A phenylalanine on a helical stretch of the target is the landmark of this site, an aromatic ring followed along the same face by two valines and a lysine. The target is a DUF4391 domain-containing protein from unclassified Methylococcaceae, and the binder is a 124-residue nanobody. The structures are computed, as are the binding verdicts drawn from them, and nothing is measured.

Target sequence: MCLDSLGCYSAEQSGYYQLRNNADRQETLTKIHQLQTQQSELKSTLRKESRFSEKVSLNVQIKQLNQTIETIKQTL

Starting nanobody: EVQLVESGGGVVQPGGSLRLSCAASGFTVSGALLYWYRQAAGIERELIAAILSEGETMYVDSVKGRFTISRDNSENTMYLQMNSLRAEDTGLYYCARRHVPGLYGRNDGGYLSWGQGTLVTVSS

The two are predicted to dock like this:
């Protein structure tokens, strides 16, 4: 019953659920970090850019990335 | 179908003002990426102003301080207020919407929907 008893099975399932939730949280944090790194690179590129049309394009990309990051943060 | 219709162009003296309108259909101007381009004779279209999804505005240096981009969500219309006009501002003015394919596109969409243009002539 644990897989052998209902109580033991229930506790083991709860522990498994917590491990999965922690793994899911870690995956989300890793994704956020990757996106923040990408955004930092775009901001560095923007600082060096002199062409107006490209500045606009980079600004759009940075804003979209920020929205994605904030949306993903809400799933934590 | 996305459509953009410019109006408000005309003949004006140097130092004068004009307000261009860009009536949109097929999408909502609220939250859209919207642009004004200008094309003088013999020159490629030049991006001169942008209003981003969250409402931030950007201007090319040659028009900064003189031109103001805005939008009116109730009229589903974008505007370009042009003050202190100069002869160099003469040209065809186009509004444009940047298509963003979202998360499914490999490219940022790369293309714009254009209006037909409205002519602005600045001369004495």

Numbering runs sequentially along each chain, with no antibody scheme. At the start, the target's Phe52 meets the binder's Leu47, Met58 and Val60, while target Val56 lies among binder Tyr35, Leu47, Ala50 and Met58. Farther along, binder Leu33 covers the target's own Val60, and CDR2 reaches target Lys63 and Gln67. All mutations are in the binder.

Round 1 makes E54D/Y104F/D108L. Glu54 in CDR2 hydrogen-bonds to target Gln67, while Tyr104 and Asp108 in CDR3 have no settled partner. Predicted binding goes up, and this variant becomes the current lead. Asp54 forms a salt bridge with target Lys63, Leu108 rests on target Val60 and Gln61, and Phe104 stays out of contact. The new charge pair or the new nonpolar contact could each account for the gain.

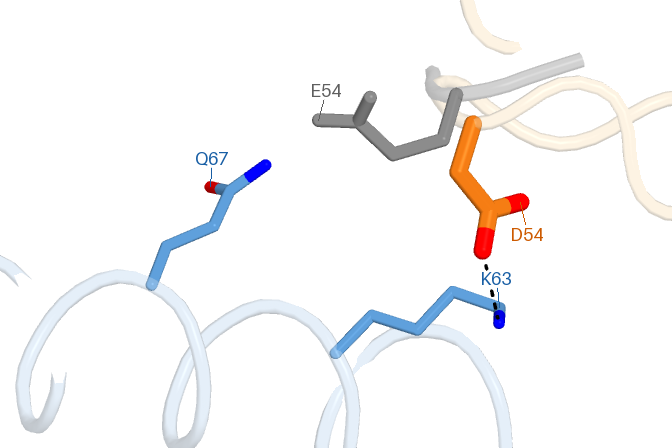
E54D beside target Lys63 and Gln67, with the old side chain gray, the new one orange and target residues blue. Here and below, any dashes link polar atoms that lie close in one sampled model; the text follows the consensus of the predictions, so the two can differ.

Round 2 tries L108F, enlarging the leucine that lies against target Val60 and Gln61. The mutation is expected to leave the complex about as stable, so Leu108 stays. The phenylalanine keeps only the Gln61 contact, and its extra bulk seems to buy nothing.

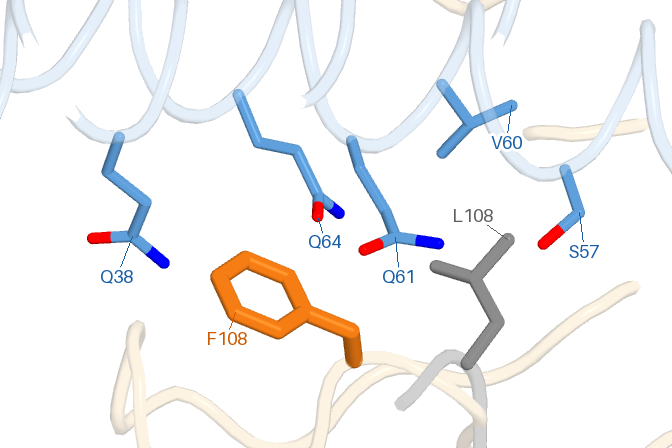
L108F with target Ser57, Val60, Gln61 and Gln64.

Round 3 introduces G109L at a CDR3 glycine with no lasting hold on the target. The computed call is favorable, and Leu109 joins the current lead. It lies against target Gln61, plausibly burying surface that glycine, with no side chain, cannot cover.

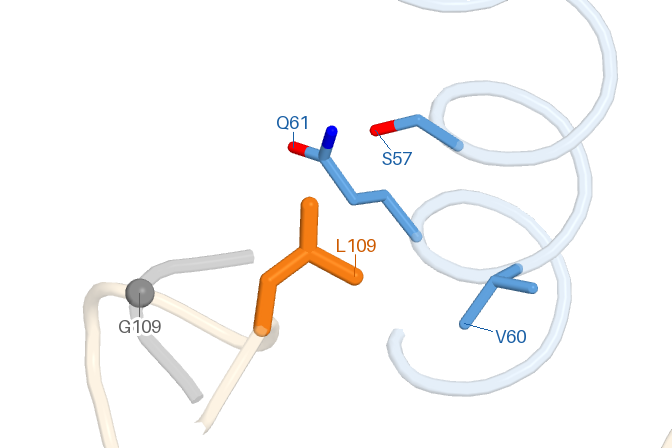
G109L near target Ser57, Val60 and Gln61, with the old binder superposed on the new pose.

Round 4 combines S53G/E56D/V100L. In CDR2, Ser53 is clear of the target and Glu56 pairs with target Lys63, while Val100 in CDR3 leans on target Gln64. With these in place, the modelled interaction is about as strong as before, and none is kept. Asp56 preserves the salt bridge, suggesting that charge matters more than reach there. Leu100 only grazes target Val60 and Gln64, though a new hydrogen bond from the binder's Gly102 backbone to that glutamine may compensate.

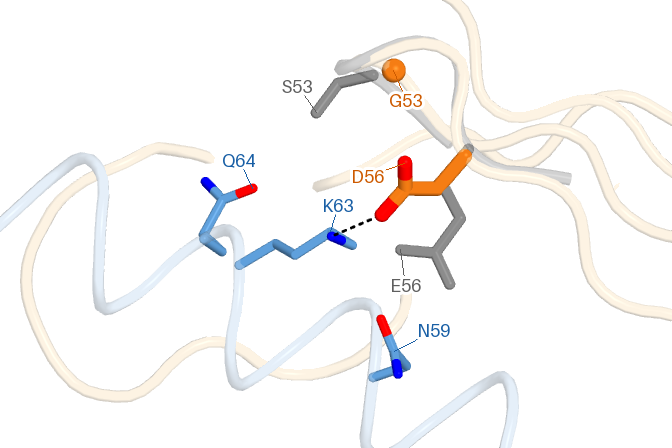
E56D and S53G with target Asn59, Lys63 and Gln64.

Round 5 brings D54E/Y59I/L109Q. Asp54 pairs with target Lys63, Tyr59 in CDR2 brushes target Phe52, and Leu109 sits on target Gln61. The set is predicted to harm binding and is dropped. Glu54 loses the salt bridge, Gln109 merely skims target Ser57, and Ile59 remains peripheral. Either lost contact could explain the decline, and at position 54 an acid evidently needs the appropriate length to meet the lysine.

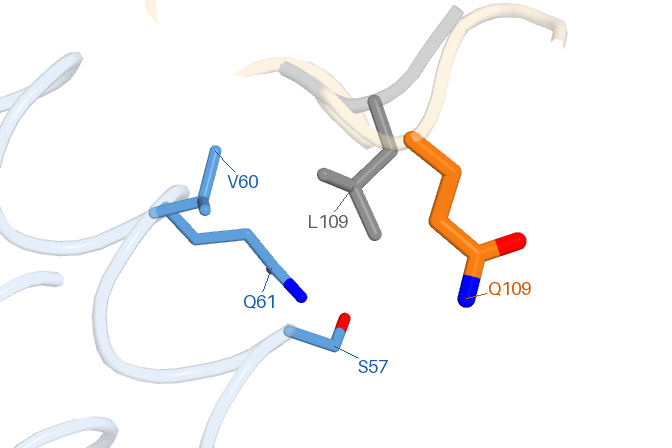
L109Q beside target Ser57, Val60 and Gln61.

Round 6 makes Y35Q/V100I/R106L. Tyr35 in CDR1 presses on target Val56, Val100 meets target Gln64, and Arg106 in CDR3 has no regular partner. Computed binding goes down, so the current lead stands. All three replacements make only glancing contact: Gln35 with target Val56, Ile100 with target Val60 and Leu106 with target Gln38. Looser packing at 35 or 100 is a likely cause.

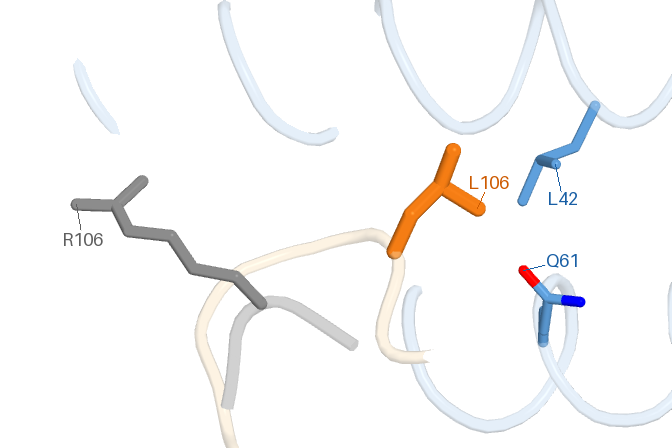
R106L with target Leu42 and Gln61, the old binder overlaid on the new pose.

Round 7 tests L52I alone, at the CDR2 leucine lying against target Asn59 and Lys63. It is expected to weaken the complex greatly, and Leu52 stays. The variant cannot be placed reliably on the target, so there are no new contacts to read. Isoleucine has the same volume but branches next to the backbone, which this spot may not accommodate.

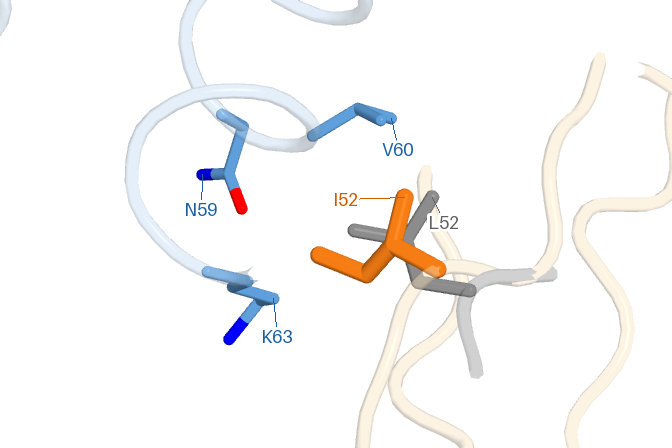
L52I near target Asn59, Val60 and Lys63, with the variant superposed on the earlier pose.

Round 8 pairs L52T/M58T, changing that same leucine and the CDR2 methionine that spans target Phe52, Lys55, Val56 and Asn59. The prediction is strongly unfavorable, and neither is retained. The nanobody docks differently, with Thr52 hydrogen-bonding to target Gln67 and Thr58 against target Val60. Two short, polar side chains probably cannot supply the packing that holds the original arrangement.

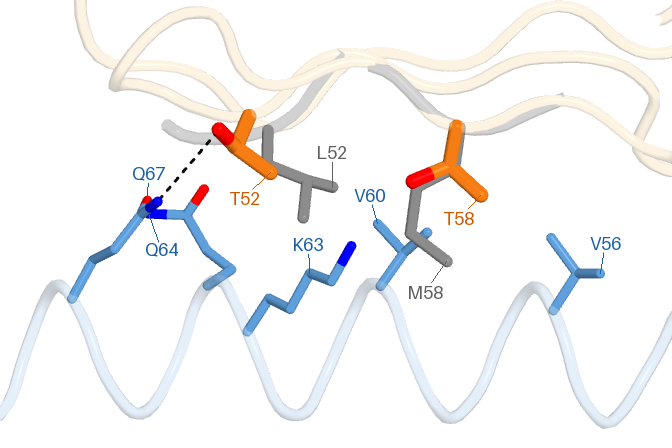
M58T and L52T with target Val56, Val60, Lys63 and Gln67, the old binder overlaid on the new pose.

Round 9 tries L108P. In the current lead, which now carries Leu109, Leu108 no longer has a consistent target contact. Once proline is in, the predicted interaction is essentially preserved, and the current lead is unchanged. Pro108 also stays off the target, so this position appears tolerant of quite different shapes.

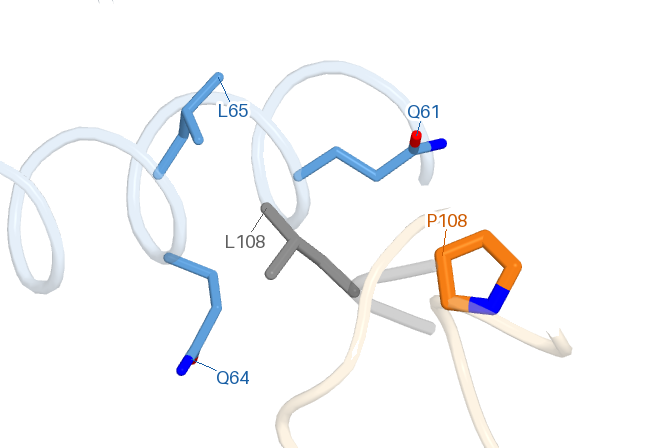
L108P with target Gln61, Gln64 and Leu65.

Round 10 makes M58T/R106W, replacing the methionine that reaches from target Phe52 to Asn59 and the unengaged Arg106. The pair is predicted to be very harmful to binding and is discarded. No dependable docking emerges. Loss of the methionine's broad contact is the natural suspect, though the tryptophan could contribute.

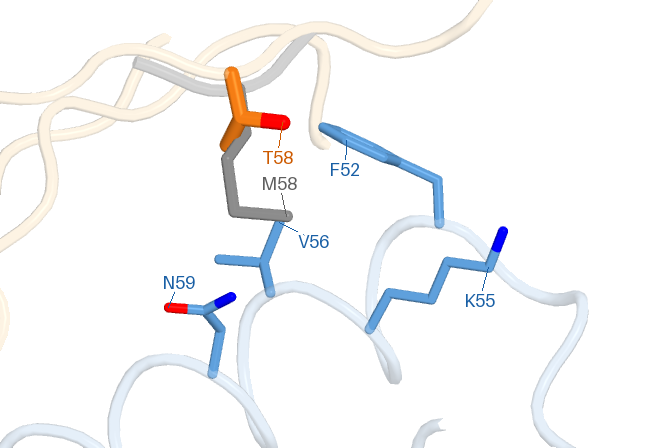
M58T among target Phe52, Lys55, Val56 and Asn59, with the variant placed on the earlier pose.

Round 11 introduces L33I/R98Q. Leu33 in CDR1 covers target Val60, while Arg98 in CDR3 makes no persistent contact. Predicted binding rises, and both mutations pass into the current lead. Ile33 still covers the same valine and Gln98 remains unengaged, so the contacts do not explain the gain or say which mutation supplies it.

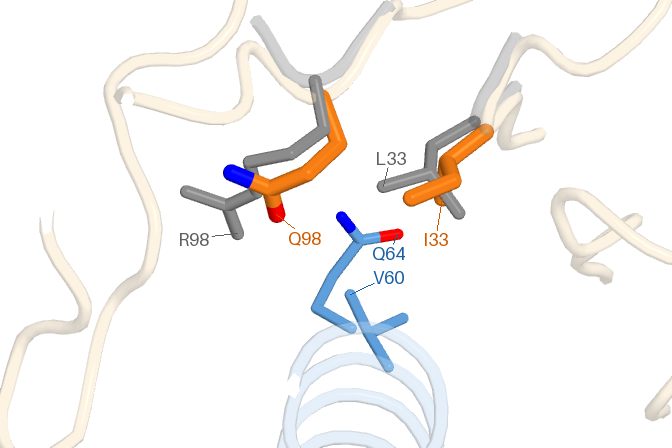
L33I and R98Q with target Val60 and Gln64.

Round 12 tests Y59V, trimming a tyrosine that only brushes target Phe52. The complex is expected to be about as stable, and Tyr59 stays. Valine makes the same faint contact, as isoleucine does in round 5, which fits a position on the rim of the interface.

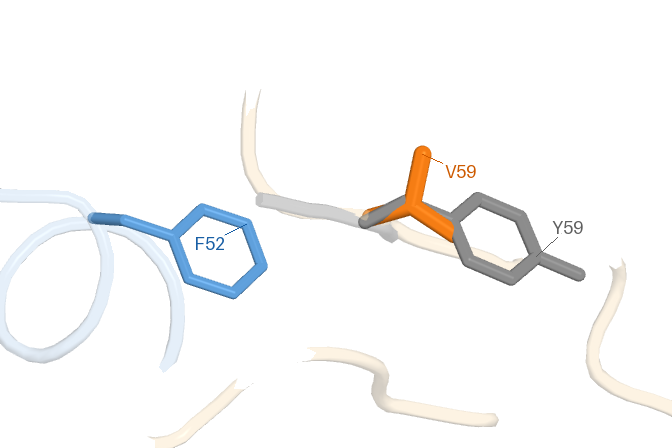
Y59V beside target Phe52.

Round 13 combines A50Y/M58L/F104H. Ala50 in CDR2 sits against target Val56, Met58 covers that valine and its neighbours, and Phe104 is off the target. The computed verdict is heavily unfavorable, and the set is rejected. With no trustworthy pose to inspect, I can only infer that tyrosine crowds the alanine's space or that leucine cannot match methionine's reach.

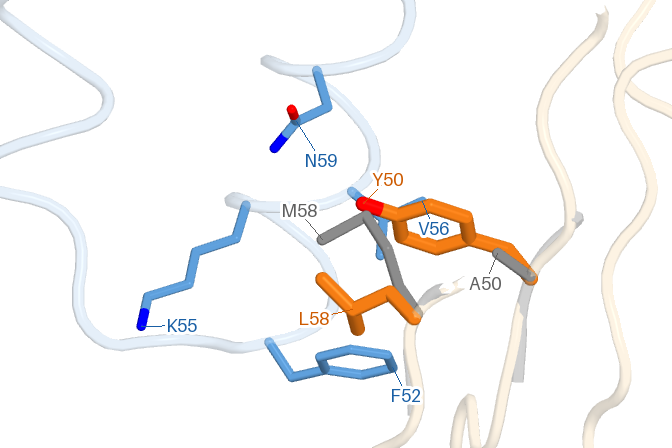
M58L and A50Y with target Phe52, Lys55, Val56 and Asn59, the variant superposed on the earlier pose.

Round 14 brings L52V/V100P/L109V. Leu52 now rests on target Lys63, Val100 on target Gln64, and Leu109 on target Val60 and Gln61. Once these are made, the modelled interaction is badly undermined, and the current lead holds. Val52 still meets the lysine, but Val109 only skims target Ser57, and Pro100 largely cedes the glutamine to binder Pro101. Branching near the backbone at 52 would echo round 7, although the shorter side chain at 109 or a stiffer loop may also cost something.

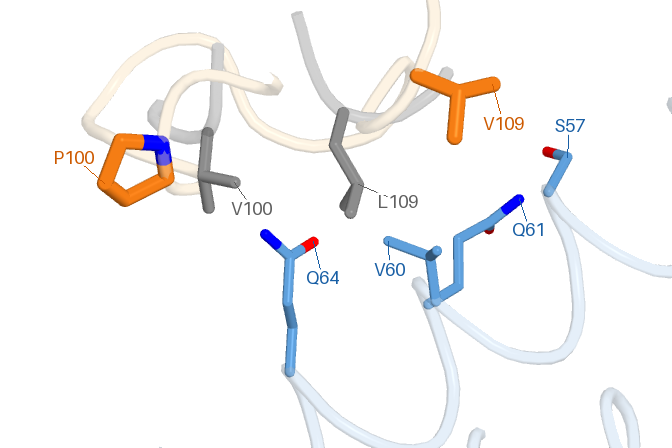
L109V and V100P with target Ser57, Val60, Gln61 and Gln64.

Round 15 makes A50L/E56D, at the alanine facing target Val56 and the glutamate paired with target Lys63. The predicted harm to binding is large, and neither is kept. Leu50 still touches the valine and Asp56 keeps the salt bridge. Binder Leu52 gains target Val60, but binder Tyr35 loses target Val56 and binder Leu47 loses target Ser53. Since E56D is tolerated in the round 4 combination, the likelier cause is the larger residue at 50 wedging its neighbours off the helix.

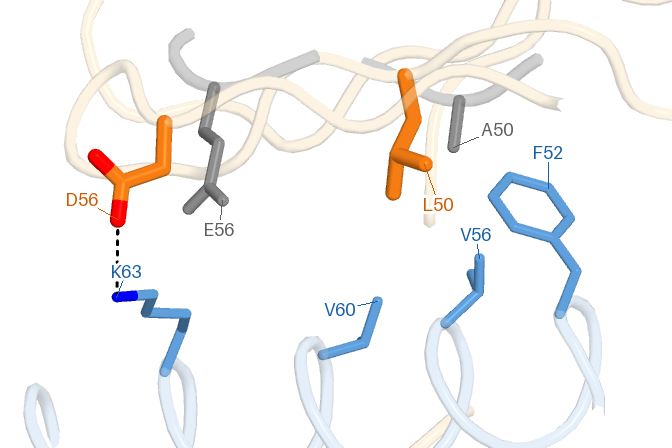
A50L and E56D with target Phe52, Val56, Val60 and Lys63.

Round 16 tries I33T/L52H/F104I. Ile33 covers target Val60, Leu52 lies along target Lys63, and Phe104 has no fixed partner. Computed binding falls sharply, so the current lead stays. His52 keeps the lysine contact, Ile104 grazes target Gln61, and binder Glu56 gains a hydrogen bond to target Asn59. However, Thr33 hardly reaches target Val60, and binder Leu109 lets go of both that valine and Gln61. More polar residues at 33 and 52 may be loosening this nonpolar patch.

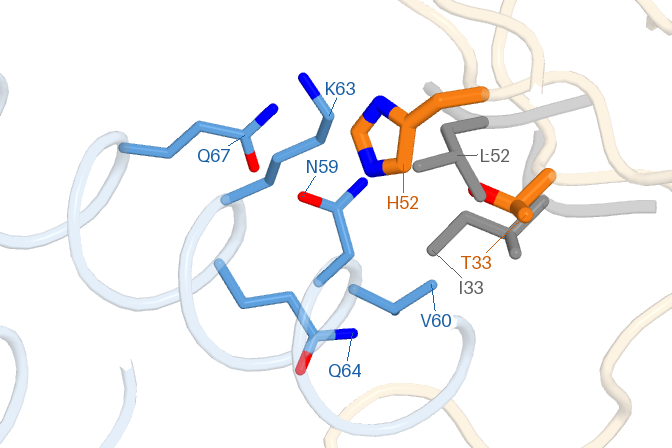
L52H and I33T with target Asn59, Val60, Lys63, Gln64 and Gln67.

Round 17 makes Y35F/F104L/N107D. Tyr35 presses on target Val56, while Phe104 and Asn107 in CDR3 stand clear. The set is expected to weaken the complex and is not adopted. Phe35 keeps the valine contact, Leu104 brushes target Gln61, and Asp107 stays free. Binder Leu52 picks up target Asn59 and binder Gln98 hydrogen-bonds to target Gln64, but binder Val100 leaves that glutamine and binder Leu109 leaves target Val60. Disturbed CDR3 packing or the missing tyrosine hydroxyl could be responsible.

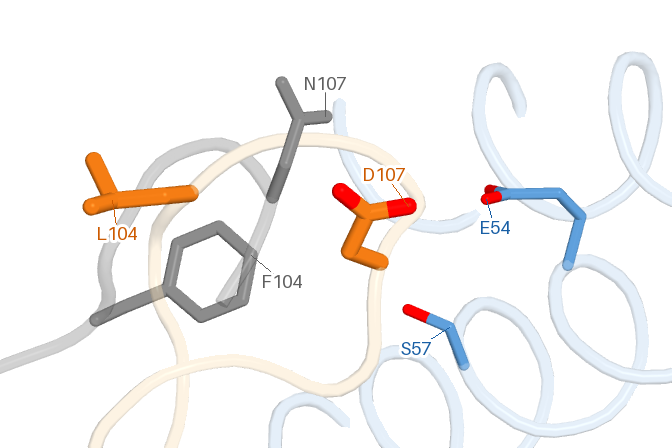
F104L and N107D with target Glu54 and Ser57, the old binder overlaid on the new pose.

The best-ranked design of the series is the one from round 11, carrying L33I/E54D/R98Q/Y104F/D108L/G109L. It is predicted to bind far better than the start, with moderate confidence in the modelled interface.

Final nanobody: EVQLVESGGGVVQPGGSLRLSCAASGFTVSGAILYWYRQAAGIERELIAAILSDGETMYVDSVKGRFTISRDNSENTMYLQMNSLRAEDTGLYYCARQHVPGLFGRNLLGYLSWGQGTLVTVSS

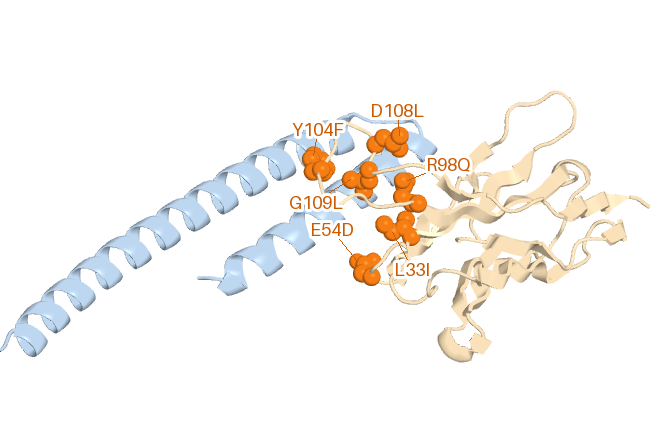
The whole final complex, with the target pale blue, the binder pale orange and side chains that differ from the start as orange spheres.

What the predictions favor against this target is a closely fitted, mostly nonpolar surface along its helix. Around target Phe52 and Val56, that means binder Tyr35, framework Leu47 and Val60, a small residue at 50 and a long, flexible methionine at 58, though the evidence for 35, 50 and 58 comes from combined mutations and the framework pair is never varied. Target Lys63 is best met by leucine at binder position 52 and by acids nearby, aspartate at 54 and apparently either acid at 56. Target Val60, Gln61 and Gln64 suit aliphatic cover from binder Ile33, Leu109 and Val100, with Leu109 the only gain traced to a single mutation.

The predictions argue against replacing binder Leu52, even with isoleucine. They also disfavor variants with bulk at 50, a shorter residue at 58, or polar replacements for the packing side chains at 33, 35 and 109. Binder positions 59 and 108 look permissive, but the single mutations tried there bring no predicted gain.